# Side-chain edits in a minibinder against a Terriglobia AAA family ATPase

Target, an AAA family ATPase from Terriglobia (possibly a single domain): MAEAVIFVGLPGSGKTTYFQEHFAATHEHVSRDVQQSTAREAALIDECLRSGRSFVVDNTNATRAVRALYIRRAKAAGFRILSYFFDTPARTAIGRNNHRKDKRRIPVPAILKAAKHLEPPSLDEGIDEIETIRPEPDSDRETFTQPAS

Starting design, a minibinder of 91 residues: MPPSPRRRRRRRRTPSERRRERRRWRRRRFRQLARELRELAREYQRQIRRLQRRLSSRDGRRRNRELREQLRELQRQLREFKRAFRRFLSD

Backbone model:
């Protein structure tokens, strides 16, 4: 059965790394960072829904309203709907973001805004299964600038 | 047959009750997040103090330059964070 997988999590919560490790071989990658426009993102989803190809929506997807847009269409196409909630503390996400070496570093105000508005996914949204991903206690690097040791 | 606890199970939350529950949850989350962010500010300050202590050691000129740049970057990050946190608190 084809799957629509909705990631929920802050910038810097490890969503894209998780996609690459667990979904890249079997699921199309839907992401604003990859498609660079809302129109291209929607077109890729349309193609997946028509062709029965499984896909992951790898965005923040913080609110029920945003998720409803994906859920309604995926259910209409007969897809099974999974959600992965990346339950990463804001301080961890900020720390990971501060270590990014390219232009993908997200301004801290945007991370805090997402954290403030985050609504954990719930089965009453029409989601068939929810998996919660928490960081391992020792999997985090130093959260800020690492001094030379 | 054991009696049914029907009163509790039959109660469905109205749209207004659901809105109120979400507001309460958001308030609790806001307080929890504020505590986490205060801890983050303390971590910034600890790292700054560590770098300042290292700058007092006898190092070569190049090493001192690297440590000073690290200190400036961390202080910049703390200023950005404090500004963002102030906005977060003020809604």
């Amino acid at each position: 059965m084809a799957e629509a997988v909705i990631f929920v999590g802050l910038p810097g919560s490890g969503k894209t790394t998780y996609f690459q490790e667990h979904f890249a071989a079997t699921h199309e990658h839907v992401s604003r960072d990859v498609q660079q426009s809302t129109a291209r993102e929607a077109a890729l989803i349309d193609e997946c829904l028509r062709s029965g190809r499984s896909f992951v929506v790898d965005n923040t997807n913080a609110t029920r309203a945003v998720r409803a847009l994906y859920i309604r269409r995926a259910k209409a196409a007969g897809f099974r709907i999974l959600s992965y909630f990346f339950d990463t503390p804001a301080r961890t996400a900020i720390g990971r973001n501060n270590h990014r070496k390219d232009k993908r570093r997200i301004p801290v105000p945007a991370i805090l805004k997402a954290a403030k508005h985050l609504e954990p996914p719930s089965l009453d949204e029409g989601i068939d299964e929810i998996e919660t991903i928490r960081p391992e206690p020792d999997s985090d690097r130093e959260t800020f600038t690492q001094p030379a040791s | 047959m054991p009696p049914s606890p029907r009163r509790r199970r039959r109660r469905r939350r109205t749209p207004s009750e659901r809105r109120r529950e979400r507001r309460r949850w958001r308030r609790r989350r806001f307080r929890q997040l504020a505590r986490e962010l205060r801890e983050l500010a303390r971590e910034y300050q600890r790292q700054i103090r560590r770098l300042q202590r290292r700058l007092s050691s006898r190092d070569g000129r190049r090493r001192n330059r690297e440590l000073r740049e690290q200190l400036r970057e961390l202080q910049r990050q703390l200023r950005e964070f404090k500004r963002a946190f102030r906005r977060f608190l003020s809604d």

The site comprised a helical face of the target, including I94, N98, V108, L112, A115 and K116, together with neighboring loops and the C-terminal segment around F144. The binder laid two helices across it. All structures and changes in binding described here were computed, and none was checked by experiment. Each step edited the best binder so far, called the parent sequence, and was compared with it.

## Step 1. F30->M/L37->F/Q77->A

On the binder's first helix, F30 rested against target K116 and L37 against target L112, while Q77 on the second helix met target N98. Together, the edits were predicted to destabilize the complex greatly and were discarded. No reliable binding arrangement emerged, so new contacts could not be assigned. A bulkier ring at 37 may have crowded the interface, but any of the edits could have been responsible.

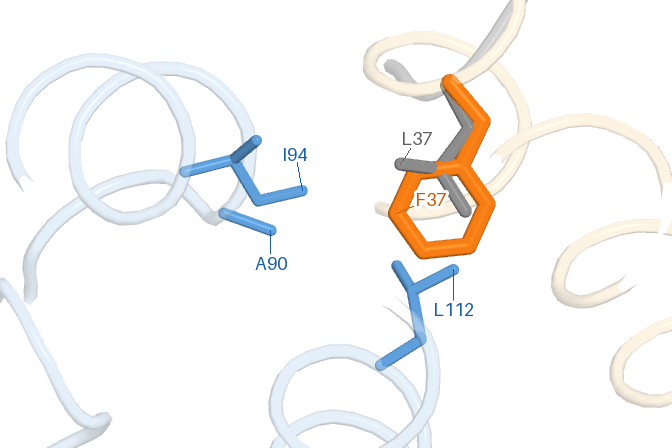
L37->F near target A90, I94 and L112, with the old side chain in gray, the new one in orange and target residues in blue. Throughout, dashed lines are the polar contacts of just the one model drawn; some don't hold up in repeat predictions, and the text doesn't count them.

## Step 2. A34->T/Q47->H

Both positions lay in the first helix, where A34 had no lasting contact and Q47 only grazed target T145 and P147. Predicted binding was improved, and this variant became the parent sequence. T34 remained unengaged, but H47 settled against target F144, plausibly because its flat ring suited an aromatic neighbor. Elsewhere, binder E36 gained contact with target R91, including a hydrogen bond to its backbone, and binder E43 formed a salt bridge with the same arginine.

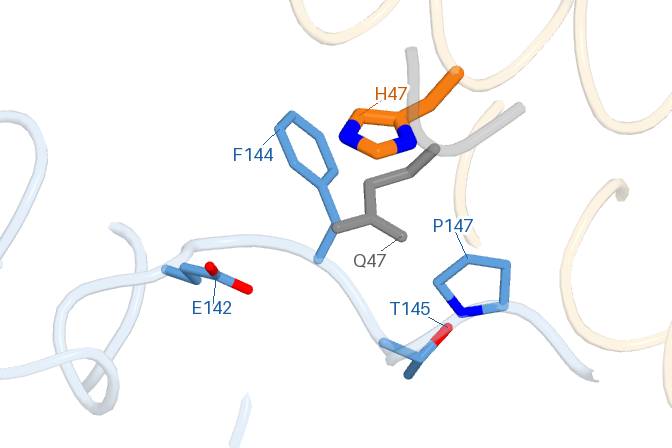
Q47->H beside target E142, F144, T145 and P147.

## Step 3. R7->A/R26->H/Q70->H

R7, in the binder's N-terminal loop, had no stable partner. R26 in the first helix brushed target E119, and Q70 in the second brushed target Q146. The combination ranked far worse and was dropped. A7 stayed free, H26 remained marginal, and H70 lay against target T145, while binder E36 lost its packing against target R91. These small shifts did not explain so large a decline.

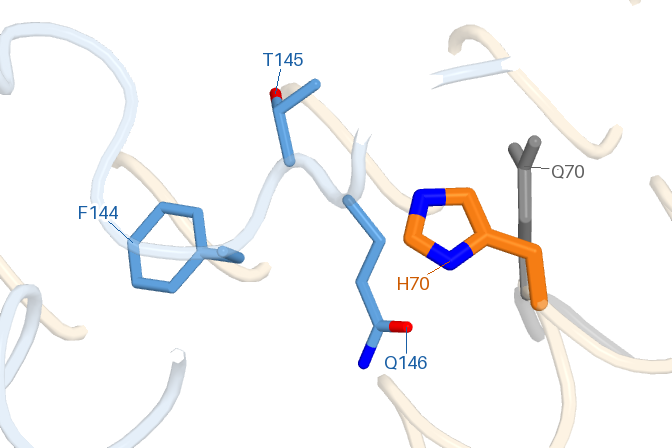
Q70->H near target F144, T145 and Q146.

## Step 4. W25->Y/R26->H/E43->A

Along the first helix, W25 covered target P120, R26 skimmed target E119, and E43 both paired with target R91 and leaned on target F144. The edits were expected to reduce affinity, so the parent sequence stood. Y25 and A43 kept the nonpolar contacts, and H26 just reached target K116. The salt bridge to target R91 disappeared, as did one between binder R22 and target D124. Weaker charge pairing may have contributed, although no edit was isolated.

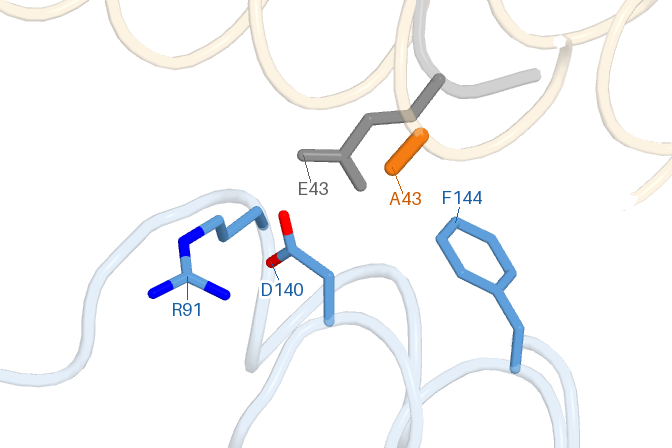
E43->A beside target R91, D140 and F144.

## Step 5. L40->W/H47->Y

In the first helix, L40 sat against target R91 and T143, and H47 against target F144. These larger replacements were predicted to be harmful and were not kept. W40 additionally reached target I94 and F144, but Y47 only grazed F144 and its neighbors. Binder Q77 gained a hydrogen bond to the backbone of target N98, whereas binder R18 and R22 lost their salt bridges to target D124, and binder E36 its hydrogen bond to target R91. Extra bulk may have displaced the helix.

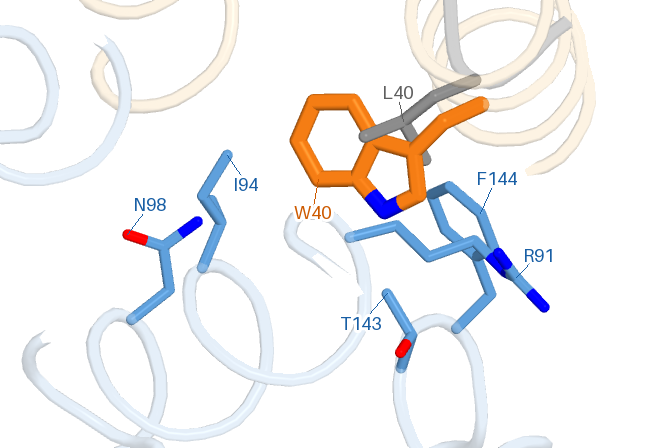
L40->W among target R91, I94, N98, T143 and F144.

## Step 6. Q70->H/Q77->N

On the second helix, Q70 lightly touched target Q146 and Q77 lay against target N98. Predicted binding was sharply reduced, and the pair was rejected. H70 found no stable partner, and N77 scarcely reached target N98 and R105. Binder L74 also left target F144, and the links from binder R22 and E36 to target D124 and R91 were lost. As in step 1, a shorter residue at 77 accompanied a steep decline, suggesting that glutamine's reach mattered.

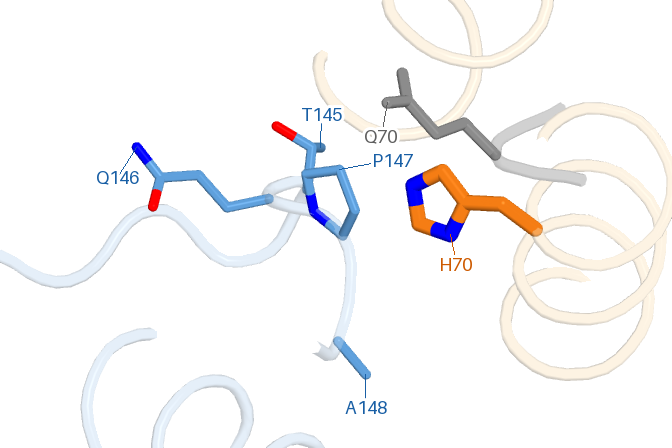
Q70->H near target T145, Q146, P147 and A148.

## Step 7. R26->H/R29->Y/E73->Q

In the first helix, R26 brushed target E119, while R29 hydrogen-bonded to the backbone of target A115 and lay against target L118. E73, in the second, had no lasting contact. Predicted binding was essentially unchanged, and the parent sequence was retained. H26 formed a hydrogen bond to the backbone of target K116, Y29 preserved the arginine's contacts while also packing against A115, and Q73 grazed target N98. These added contacts brought no clear net benefit.

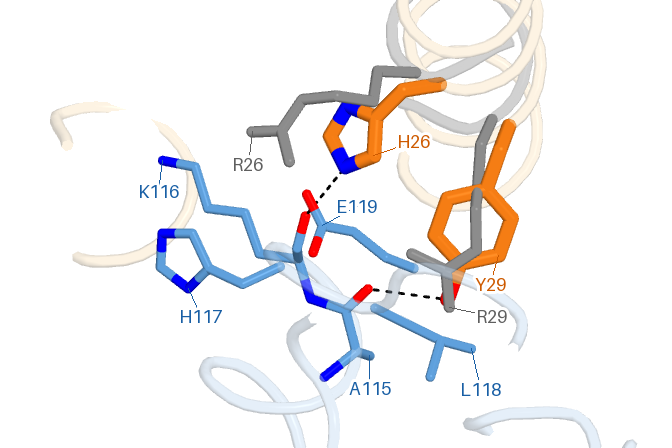
R29->Y and R26->H along target A115, K116, H117, L118 and E119.

## Step 8. R6->F/R29->Y/E43->A

R6 was unengaged in the N-terminal loop. In the first helix, R29 contacted target A115 and L118, and E43 contacted target R91 and F144. This set was expected to enhance affinity and became the parent sequence. F6 reached target S122, Y29 again combined its hydrogen bond with packing against A115 and L118, and binder R26 gained a hydrogen bond to the L118 backbone. A43 stayed against F144 without the salt bridge, which was therefore dispensable here. Added nonpolar contact may have helped, but the credit could not be divided.

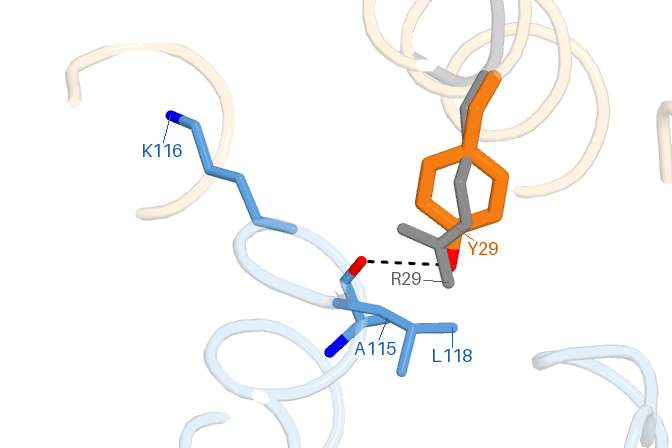
R29->Y beside target A115, K116 and L118.

## Step 9. R26->H/F30->L/Q70->H

In the first helix, R26 hydrogen-bonded to the backbone of target L118 and F30 rested against target K116. Q70, in the second, had no stable partner. The edits were predicted to stabilize the complex and were carried forward. H26 bonded to the K116 backbone instead, and L30 kept the contact with that lysine. H70 lay against target T145 and P147 and hydrogen-bonded to the T145 backbone. Both histidines had appeared in poorer variants, so their value probably depended on surrounding residues that let them reach the backbone.

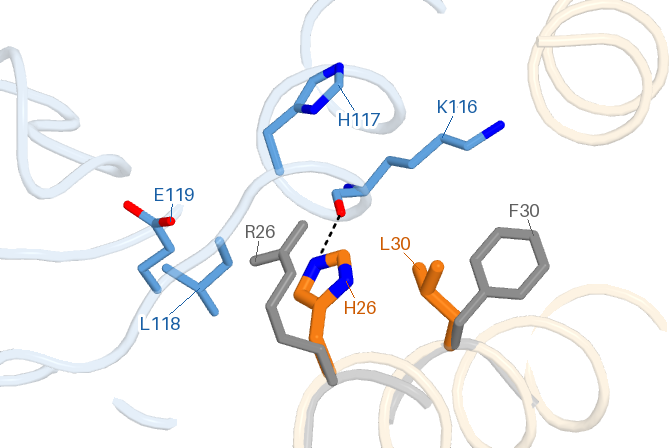
R26->H and F30->L near target K116, H117, L118 and E119.

## Step 10. E80->D/F85->M

On the second helix, E80 formed a salt bridge with target R105, hydrogen-bonded to the backbone of target V108 and lay against that valine. F85 only skimmed target L112. The variant ranked worse and was set aside. M85 remained peripheral, but D80 held no lasting contact, and binder F88 lost its packing against L112. Aspartate has the same charge as glutamate but one less methylene, and was probably too short to span the gap.

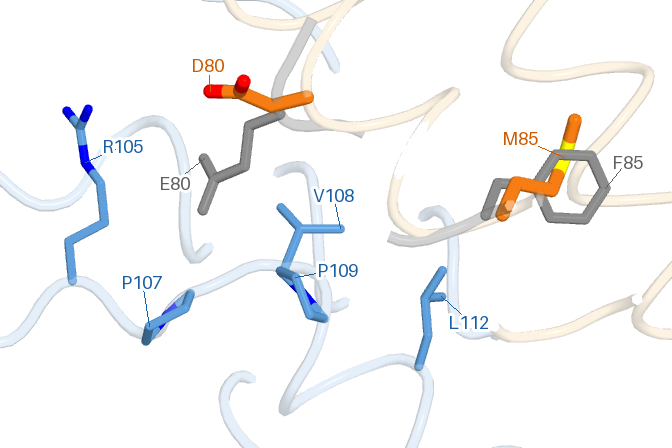
E80->D and F85->M near target R105, P107, V108, P109 and L112.

## Step 11. S4->D/E39->S/S57->E

S4 and S57 lay in binder loops and E39 in the first helix, all without stable target contacts. The edits were predicted to be harmless but offered no advantage, and were not adopted. D4 and E57 remained free, and S39 just brushed target R91, consistent with these positions contributing little to the interface.

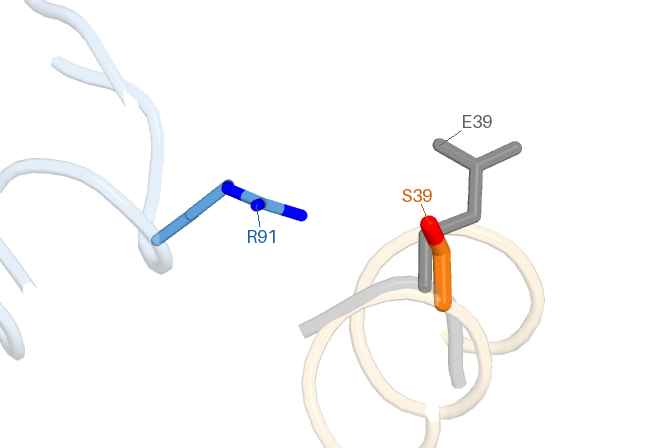
E39->S near target R91.

## Step 12. W25->Y/K82->R

W25 in the first helix covered target P120, whereas K82 in the second had no lasting partner. The variant ranked about level with the parent sequence, which was kept. Y25 still covered the proline, and R82 stayed unengaged. Binder H26 gained contact with target H117, while binder Y29 lost contact with target L118, changes that may have offset each other.

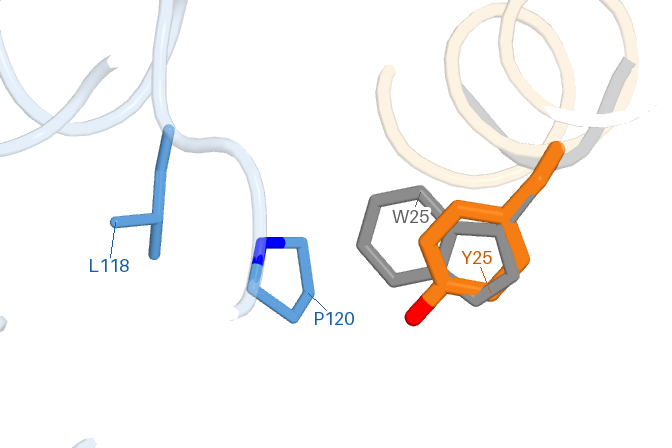
W25->Y beside target L118 and P120.

## Step 13. S4->D/W25->Y/E39->S

Of loop residue S4 and first-helix residues W25 and E39, only the tryptophan held a steady contact, with target P120. Predicted binding was about the same, and nothing was carried forward. Y25 again lay against the proline, D4 was free, and S39 grazed target R91. Either aromatic ring appeared to offer P120 an adequate surface.

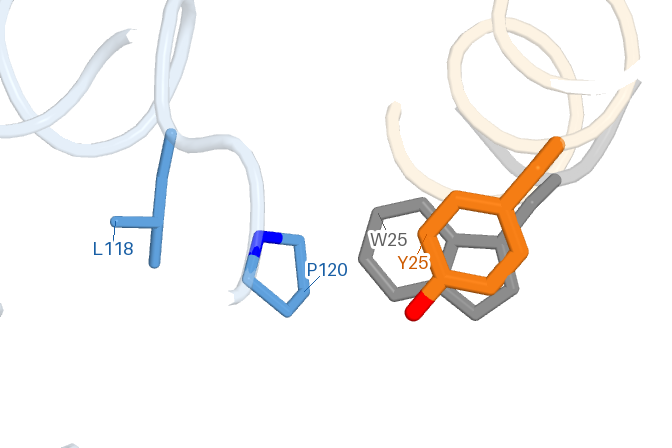
W25->Y near target L118 and P120.

## Step 14. H26->L/E80->D/D91->N

H26 in the first helix bonded to the backbone of target K116, and the binder's C-terminal D91 lay against the same lysine. E80 in the second helix engaged target R105 and V108. These edits were expected to reduce affinity severely and were discarded. None of the new residues kept a stable contact, and the binder shifted, separating its R18, R22 and L67 from target D124, R64 and P147, respectively. Leucine's side chain cannot hydrogen-bond, and losing that link along with those of E80 probably loosened both helices.

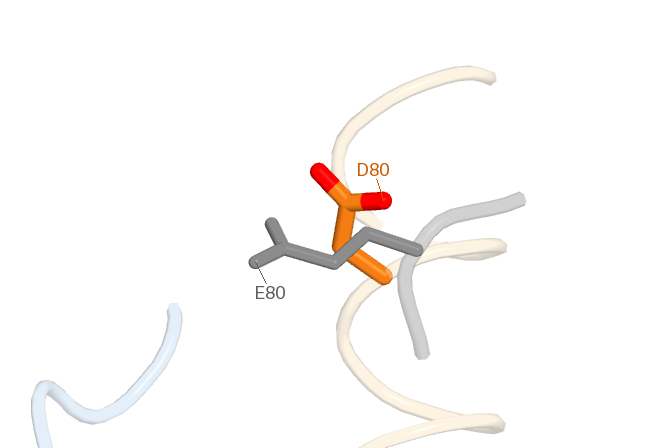
E80->D with the old binder laid onto the new pose, where no target residue is close enough to be drawn.

## Step 15. Y44->H/F85->R/F88->Q

Y44 in the first helix hydrogen-bonded to target N98 and rested against target F144. In the second, F85 skimmed target L112, while F88 lay against L112 and target K116 and made a backbone hydrogen bond with the latter. Predicted binding was greatly reduced, so the parent sequence remained. H44 and Q88 kept only glancing contacts, and R85 had no steady one. The binder moved, and despite new contacts with target R91, V108 and P109, its L37 left L112 and its A43 and H47 left F144. More polar side chains apparently served these hydrophobic patches poorly.

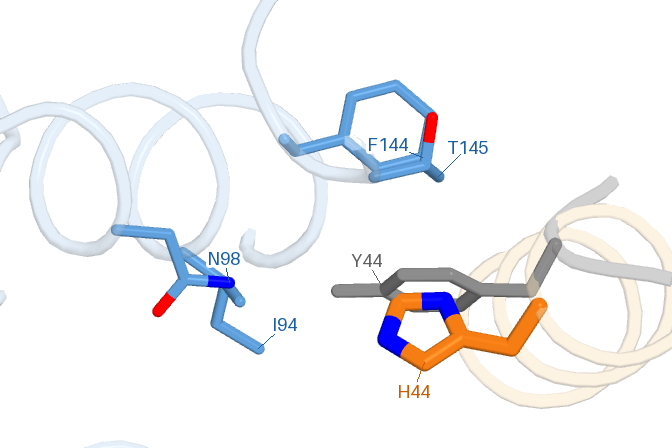
Y44->H among target I94, N98, F144 and T145.

## Step 16. A43->E/E80->D/F81->N

A43 in the first helix touched target F144. In the second, E80 engaged target R105 and V108, and F81 lay against target I94. The combination was predicted to be very harmful and was rejected. E43 restored the salt bridge to target R91, but D80 again lost its partners, and N81 met V108 instead of I94. Binder A84 and F88 lost contact with target L112, and binder H70 its packing against target T145. New contacts, including a salt bridge from binder E73 to target R105, apparently could not offset the loosened second helix.

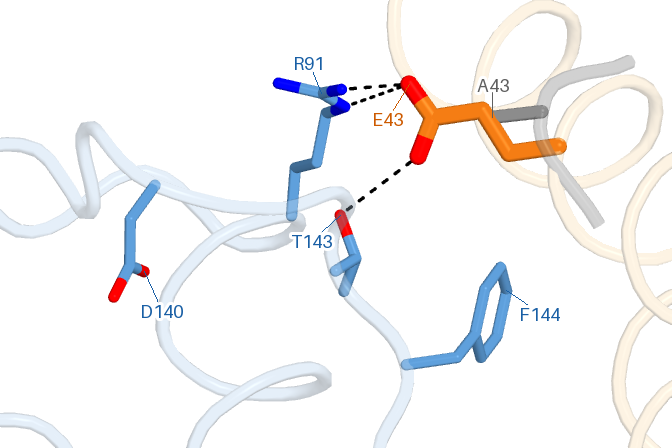
A43->E beside target R91, D140, T143 and F144.

## The final design and what the target favors

The best design came from step 9 and ranked far better than the start, with a confidently predicted interface. It carried R6->F/R26->H/R29->Y/F30->L/A34->T/E43->A/Q47->H/Q70->H, although F6 and T34 held no steady target contact in the final model.

Final sequence: MPPSPFRRRRRRRTPSERRRERRRWHRRYLRQLTRELRELARAYQRHIRRLQRRLSSRDGRRRNRELREHLRELQRQLREFKRAFRRFLSD

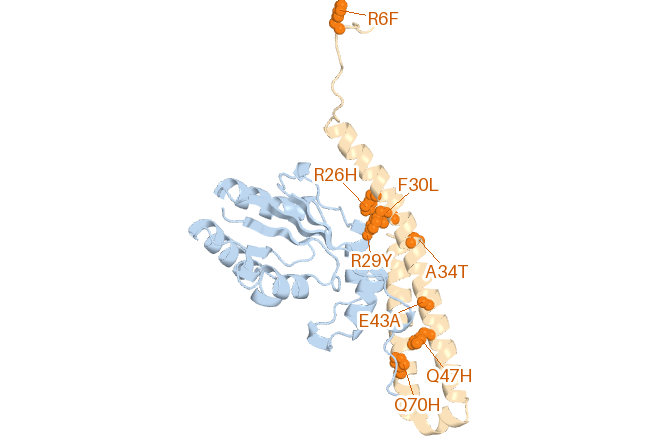
The whole final complex, with the target in pale blue, the binder in pale orange and side chains that differ from the start as orange spheres.

Because edits always came in groups, preferences at single positions remained inferences. The predictions favored nonpolar cover of the target's helical face, with binder leucines at 30, 33, 37 and 40 against target K116, A115, L112 and I94, and binder F81 and F88 against target I94 and L112. Target F144 was best surrounded by binder A43, Y44, H47 and L74, and target P120 accepted either tryptophan or tyrosine at binder position 25.

The favored polar groups were those able to reach their partners. Binder H26, Y29 and H70 bonded to the target backbone at K116, A115 and T145, binder Y44 and Q77 met target N98, and binder R18, R22 and R46 paired with target D124 and D140. Glutamate at binder position 80 spanned the gap to target R105 and V108, and every variant with aspartate there ranked worse. The predictions argued against shortening binder residues 77 and 80, enlarging 37, 40 or 47 further, removing the hydrogen bond at 26, or replacing the aromatics at 44, 81 and 88 with smaller polar residues.